Substitutions in a minibinder against PurL

The target is phosphoribosylformylglycinamidine synthase subunit PurL from a bioreactor metagenome, possibly just one domain of it.

Target sequence: MGLIPSPEDFLPCGAWEEGDLLFLVGPCNPALAGSLYIRSLGRPEAGRPLEFSGEAEKDFSERALRTARKKAAHSGRALAGGGLAAALAKDSAESGCGARIALGIPTRKDVVLFGEGGARALYSVPMSRVPLFKAIWSGYPCLELGRAGGDVLSVGGAFSLAVSRIQEIWRNN

Starting binder, 74 residues: MKKYRPIKLDNESLFRFLAKAKNEGESFAISNNEDVKIDIEGKEGIAKITSPTESKEKYLVMTDDGFYLSTEED

In silico complex, binder last:
Amino acid sequence: MGLIPSPEDFLPCGAWEEGDLLFLVGPCNPALAGSLYIRSLGRPEAGRPLEFSGEAEKDFSERALRTARKKAAHSGRALAGGGLAAALAKDSAESGCGARIALGIPTRKDVVLFGEGGARALYSVPMSRVPLFKAIWSGYPCLELGRAGGDVLSVGGAFSLAVSRIQEIWRNN
Amino acid sequence: MKKYRPIKLDNESLFRFLAKAKNEGESFAISNNEDVKIDIEGKEGIAKITSPTESKEKYLVMTDDGFYLSTEED
Repeated sequence: MGLIPSPEDFLPCGAWEEGDLLFLVGPCNPALAGSLYIRSLGRPEAGRPLEFSGEAEKDFSERALRTARKKAAHSGRALAGGGLAAALAKDSAESGCGARIALGIPTRKDVVLFGEGGARALYSVPMSRVPLFKAIWSGYPCLELGRAGGDVLSVGGAFSLAVSRIQEIWRNN
Repeated sequence: MKKYRPIKLDNESLFRFLAKAKNEGESFAISNNEDVKIDIEGKEGIAKITSPTESKEKYLVMTDDGFYLSTEED
């Protein structure tokens, strides 16, 4: 008997609202962080036996499910091909909402934007739910990217484009 | 010796490239200059693009001047 999904198990993709905070959960360098994460977990802490990669994926899935069930975010999208950059573009186009993104961390911007792999997701979180969202993701990598709003998707030091142009490219009509 | 043709991408072209890559099932893997000799000044990052339907090597190259798409020549 398998698990039967229900509507409360899902968040919409591409449902940014003006003023939301955008979060990347999961490692910023998925190839390197996966290796370091595995090495770190190879000697589990007391009371937390962890399987190598299976426990990390289960941990992500459980937190993602809680995020949806508690309605802790407006929007959630698991990262896939094209990494964070593609996810930002697709969500912005679908929502009709821009963002100002600042990658003010030491990780190289190309790795953060285009790296693939890992259990990672892009969330759009209203300010009132940020404490709940952060509690759900406490102990899992979580990076505040910037704020949703306006009519331009801007990633500082990388690119910017009007949302209407992104929509034309991705979802014209 | 493999030769590569770099083409500068403006922001709109970058987004068109990302959309096409996703629709065609292409994937990105972070690379370094040691795997590929690409003659572009100011390289800050290189991602190899793997296509399920195309054998020519393609690279997305990030520089302080923007992005380039570098494609293997015949």

All structures and binding effects here, however plausible, are computed predictions and not measurements.

The first candidate changes the starting binder by K to F at position 22 and S to T at 27, and the computed effect on binding is positive. Binder K22 touched target K90, while F22 also reaches target A86 and W170. Trading a positive charge beside a lysine for an aromatic ring probably helps, although T27, which grazes target E116 as serine did, may contribute. This becomes the reference, the design that subsequent substitutions build on.

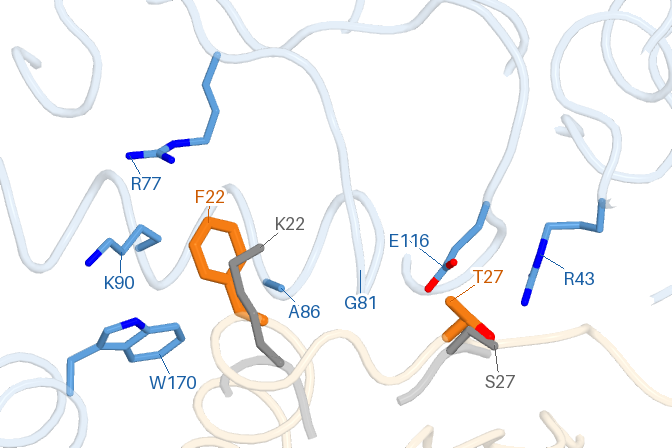
K22F and S27T near target A86, K90, E116 and W170, with old side chains gray, new ones orange and target residues blue. Throughout, dashed lines are the polar contacts of just the one model drawn; the text counts only contacts that most of the models share.

Next come L to H at position 18 and N to Q at 23. By the model's reckoning, this binds far more weakly than the reference, with no reliable placement on the target. Binder L18, in the first helix, lay against target A85 and F114, a greasy spot that likely suits polar histidine poorly. N23 only brushed target W170 and N173, making it the lesser suspect.

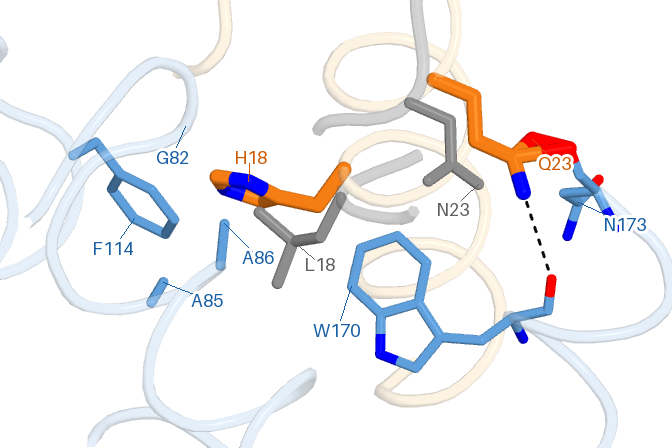
L18H and N23Q near target A85, F114, W170 and N173.

Combining N to Y at position 11, S to D at 31 and F to Q at 67 gives a large predicted regression, with no dependable pose. Binder N11 hydrogen-bonded to the backbone of target S160, F67 covered target F114, A158 and F159, and S31 skimmed target R108. Losing either the hydrogen bond or the aromatic cover could be responsible.

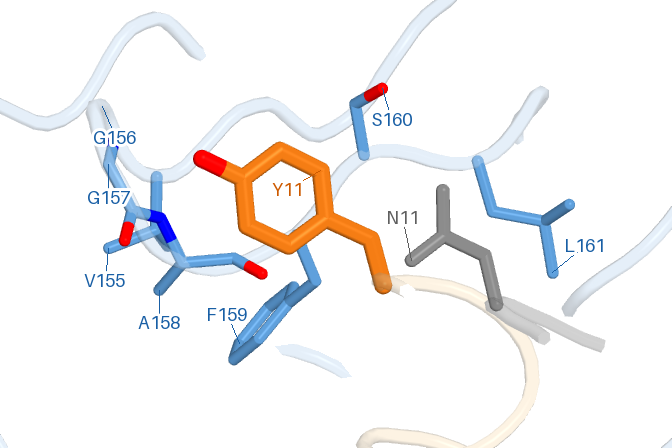
N11Y overlaid on the reference pose, near target F159 and S160.

It would seem that A to Q at position 19, E to Y at 34 and F to P at 67 leave predicted affinity much lower. The model cannot settle on a complex. Binder A19 sat against target W170 and N173, where glutamine may not fit, and E34 had no lasting contact. Proline removes the ring at 67 and is also likely to disturb that strand.

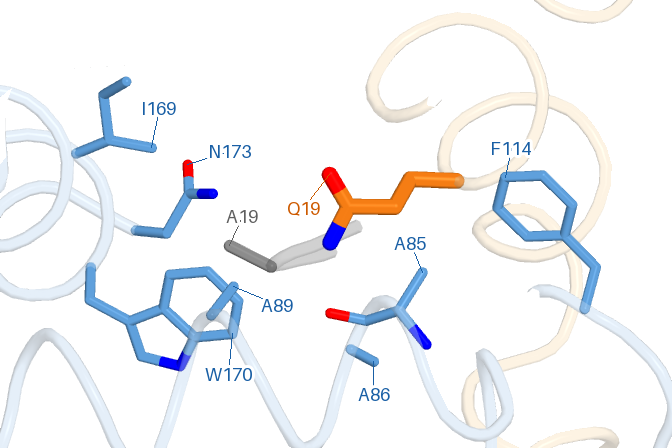
A19Q overlaid on the reference pose, near target W170 and N173.

Once K to R at position 20 and L to E at 60 are introduced, modelled binding is far weaker and the pose uncertain. Binder K20 made no consistent contact, and arginine keeps its charge. L60 rested against target F114, so a carboxylate on that hydrophobic surface is the likelier problem.

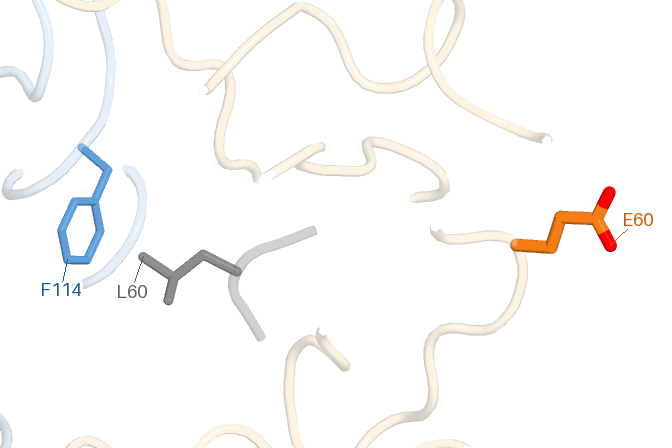
L60E overlaid on the reference pose, beside target F114.

With F to E at position 15 and K to N at 20 installed, the binder is expected to prove far inferior, and no convincing complex emerges. Binder F15 nestled among target A89, L153, F159, L161 and I166. Burying a charge there should be costly, whereas K20 had no steady partner to lose.

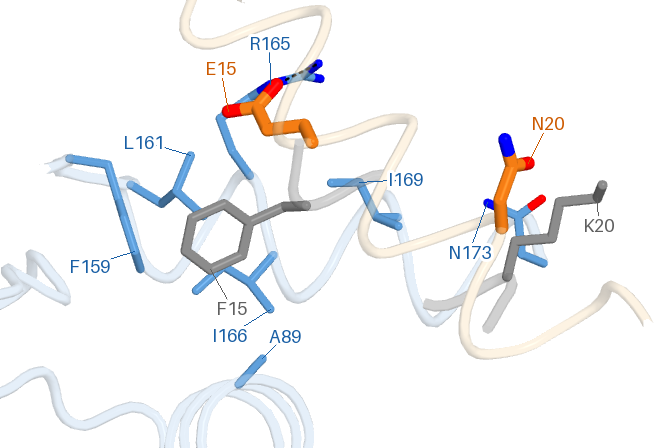
F15E and K20N with target A89, F159, L161 and I166.

For L to V at position 60 with M to L at 62, the computed outcome is negative for binding. Binder V60 still meets target F114, and L62 keeps target K109 and D110, adding a backbone hydrogen bond to D110. New contacts appear elsewhere too, so the contacts don't explain the decline. The shorter side chains may simply fit less well.

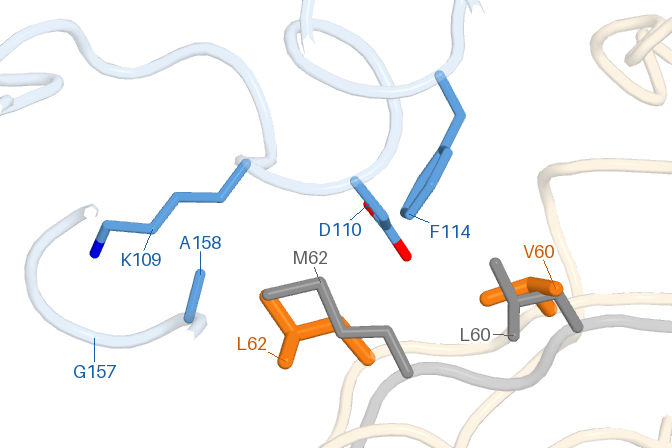
M62L and L60V near target K109, D110 and F114.

The candidate with E to R at position 12 and F to H at 15 is, by the model's reckoning, much weaker and cannot be placed reliably. Binder E12 formed a salt bridge with target R165, which another arginine would repel. Histidine keeps a ring at 15 but brings polarity into a hydrophobic pocket. Either could do the damage.

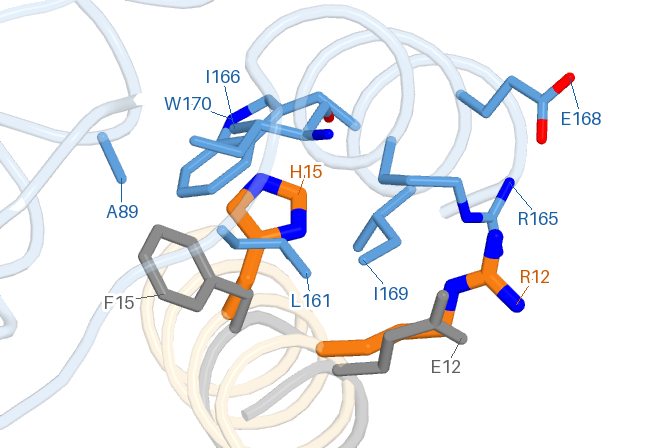
F15H and E12R overlaid on the reference pose, near target L161, R165 and I166.

Together, K to L at position 37, E to I at 44 and A to T at 47 give a predicted improvement. Binder position 37 stays out of regular contact, and I44 grazes target R108 and D110 as glutamate did. T47 now lightly touches target D110 and F114, while binder F22 loses target W170. Those changes explain little, though isoleucine and threonine both favor strands and may steady the binder's third strand. All three carry forward into the new reference.

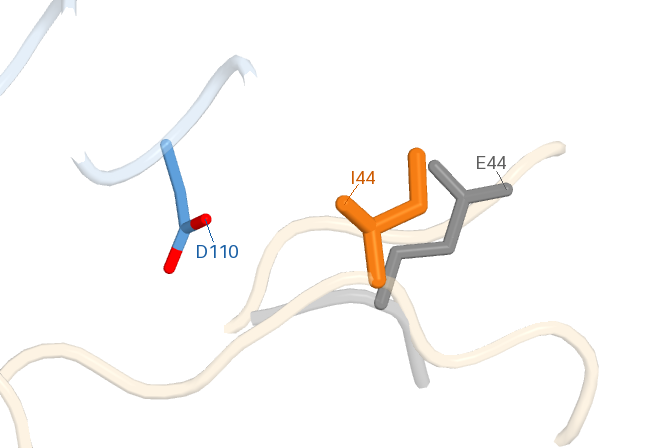
E44I beside target D110.

A to V at position 19 with G to H at 45 would seem to leave computed affinity far lower. Binder V19 adds target I169 to its contact with W170, and H45 leans on target R108, where glycine only skimmed R108 and D110. The whole pose shifts, suggesting that one or both sites lack room for extra bulk.

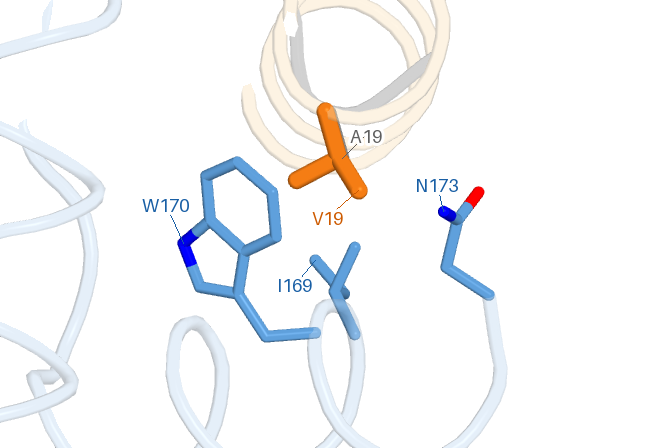
A19V near target I169, W170 and N173.

After N to F at position 23, F to I at 28 and I to L at 44, modelled binding is weaker. Binder F23 gains firmer contact with target K90, W170 and N173. I28 retains target G82, F114 and E116, including the backbone hydrogen bond to E116, while L44 loses the light touch on target R108 and D110. Isoleucine may cover its site less well than a flat ring, but no single cause stands out.

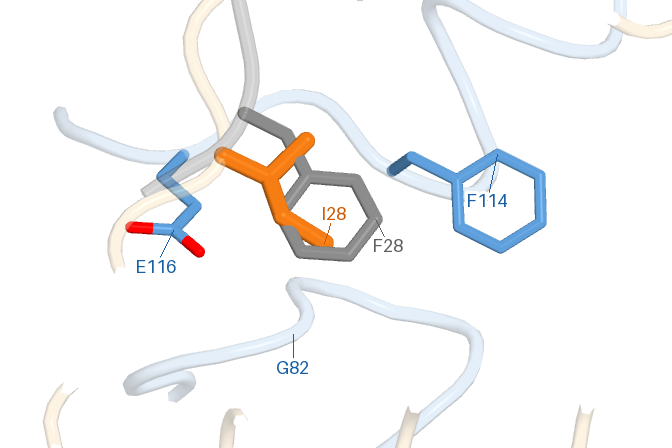
F28I with target G82, F114 and E116.

With T to A at position 27 and I to R at 46, the candidate is expected to be greatly inferior, lacking any trustworthy pose. Binder T27 only brushed target E116, and I46 target R108 and D110. Such slight contacts hardly account for it. Arginine might repel target R108, or the pair might destabilize the binder's strands.

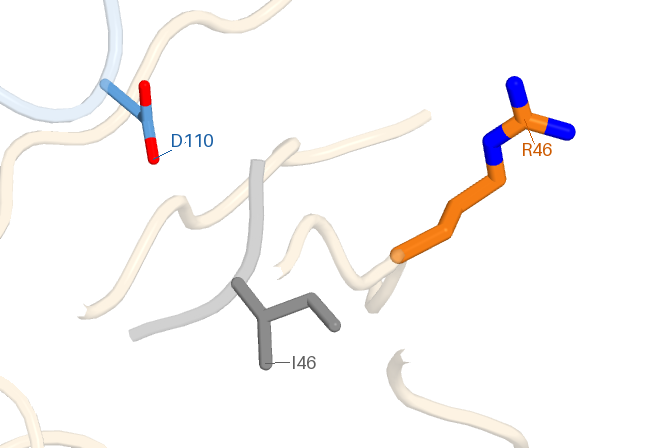
I46R overlaid on the reference pose, beside target D110.

F to L at position 17 plus I to L at 40 is computed to be strongly positive for binding. Neither binder residue, in the first helix and a loop respectively, touches the target consistently before or after. Elsewhere, binder F22 regains target W170 and T47 settles against target F114. The benefit is presumably indirect, perhaps through packing within the binder. Both substitutions join the reference.

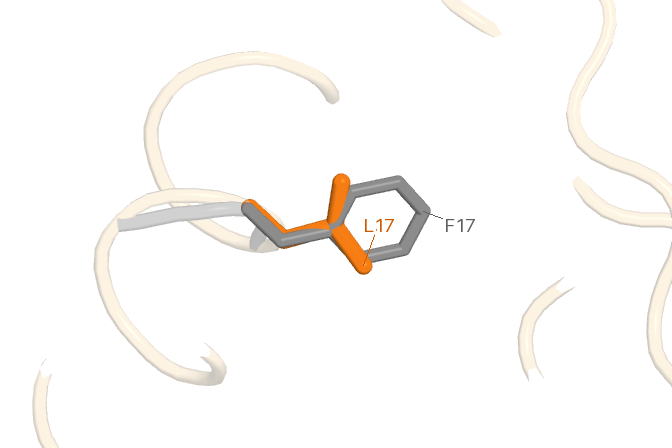
F17L, with no target residue close enough to be drawn.

The model reckons that N to Y at position 11, R to Y at 16 and F to Y at 28 make a far weaker binder, and it finds no secure pose. At stake are binder N11's hydrogen bond to target S160, R16's contacts with target I169 and N173, and F28's fit against target G82, F114 and E116. Removing R16's charge near target R165 evidently isn't enough to compensate. Y11 has appeared in another large predicted loss, though never alone.

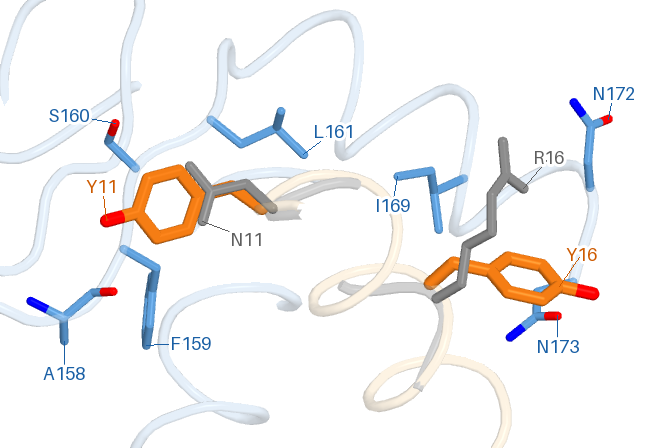
N11Y and R16Y overlaid on the reference pose, near target F159, S160, I169 and N173.

N to T at position 23 with I to E at 30 is a predicted regression. Binder E30 forms a salt bridge with target R108 but gives up isoleucine's contacts with target V111 and G115. T23 grazes only target N173, binder F22 loses target A86, and T47 loses target F114. The ion pair apparently cannot repay the lost packing.

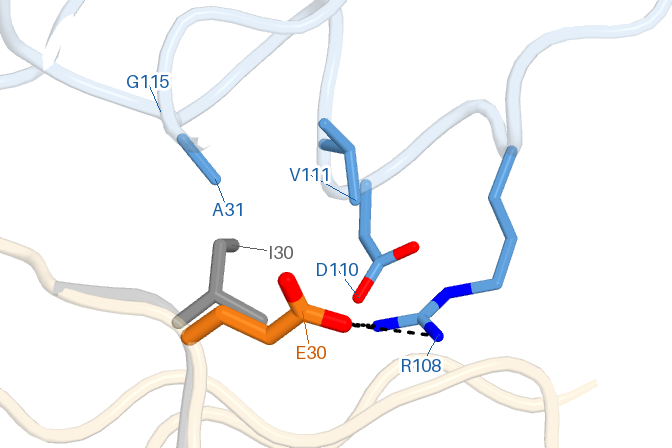
I30E near target R108, V111 and G115.

It would seem that I to L at position 30, D to N at 39 and E to D at 54 leave predicted affinity about where it was. Binder L30 keeps target V111 but drops G115, and T47 loses target F114. Loop positions 39 and 54 still have no regular target contact. Staying hydrophobic at 30 may be what matters, and the reference is unchanged.

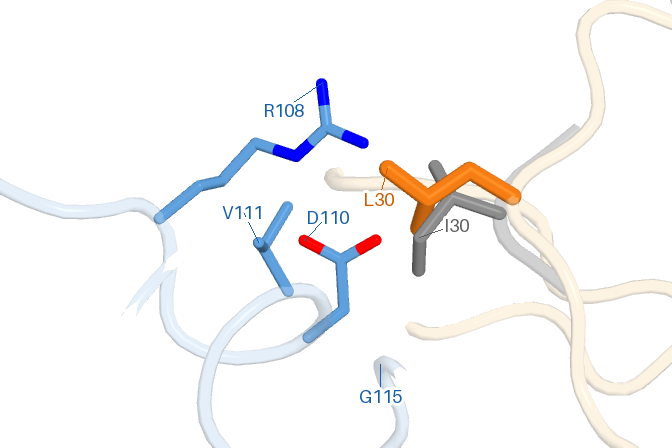
I30L near target V111 and G115.

The best design overall is predicted to bind far better than the start, with a confidently modelled interface. It carries F17L, K22F, S27T, K37L, I40L, E44I and A47T.

Final binder: MKKYRPIKLDNESLFRLLAKAFNEGETFAISNNEDVLIDLEGKIGITKITSPTESKEKYLVMTDDGFYLSTEED

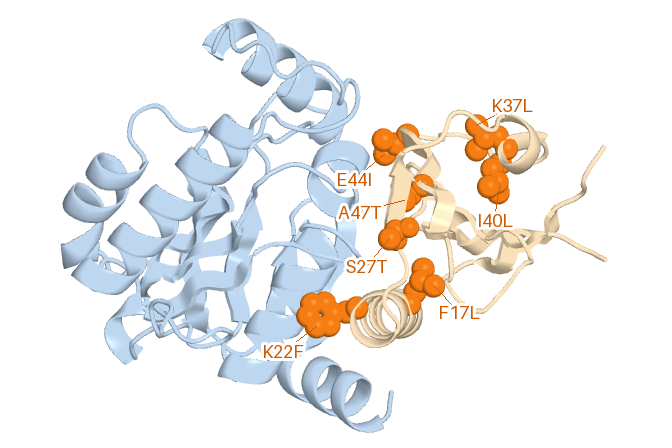
The final complex, with the target pale blue, the binder pale orange and side chains that differ from the start as orange spheres.

For this target, the predictions favor a mainly hydrophobic face built from a helix and neighboring strands. On the binder's helix, that means F15 in the pocket around target F159, L161 and I166, L18 against target A85 and F114, a small A19 beside target W170, and aromatic F22 across target A86, K90 and W170. On its strands, F28, T47, L60 and F67 gather around target F114, M62 lies along target K109 and D110, and isoleucine or leucine at 30 meets target V111. The polar anchors to keep are binder N11 to the backbone of target S160, binder E12 to target R165, and the backbone hydrogen bond from binder F28 to target E116.

The predictions disfavor charged or strongly polar side chains at binder positions 15, 18, 30, 60 and 67, extra bulk at 11, 19 and 45, and arginine at 12 or 46. Since every candidate combines substitutions, these preferences are inferences. Positions away from the interface deserve attention too, as the largest predicted gain comes from leucines at binder positions 17 and 40.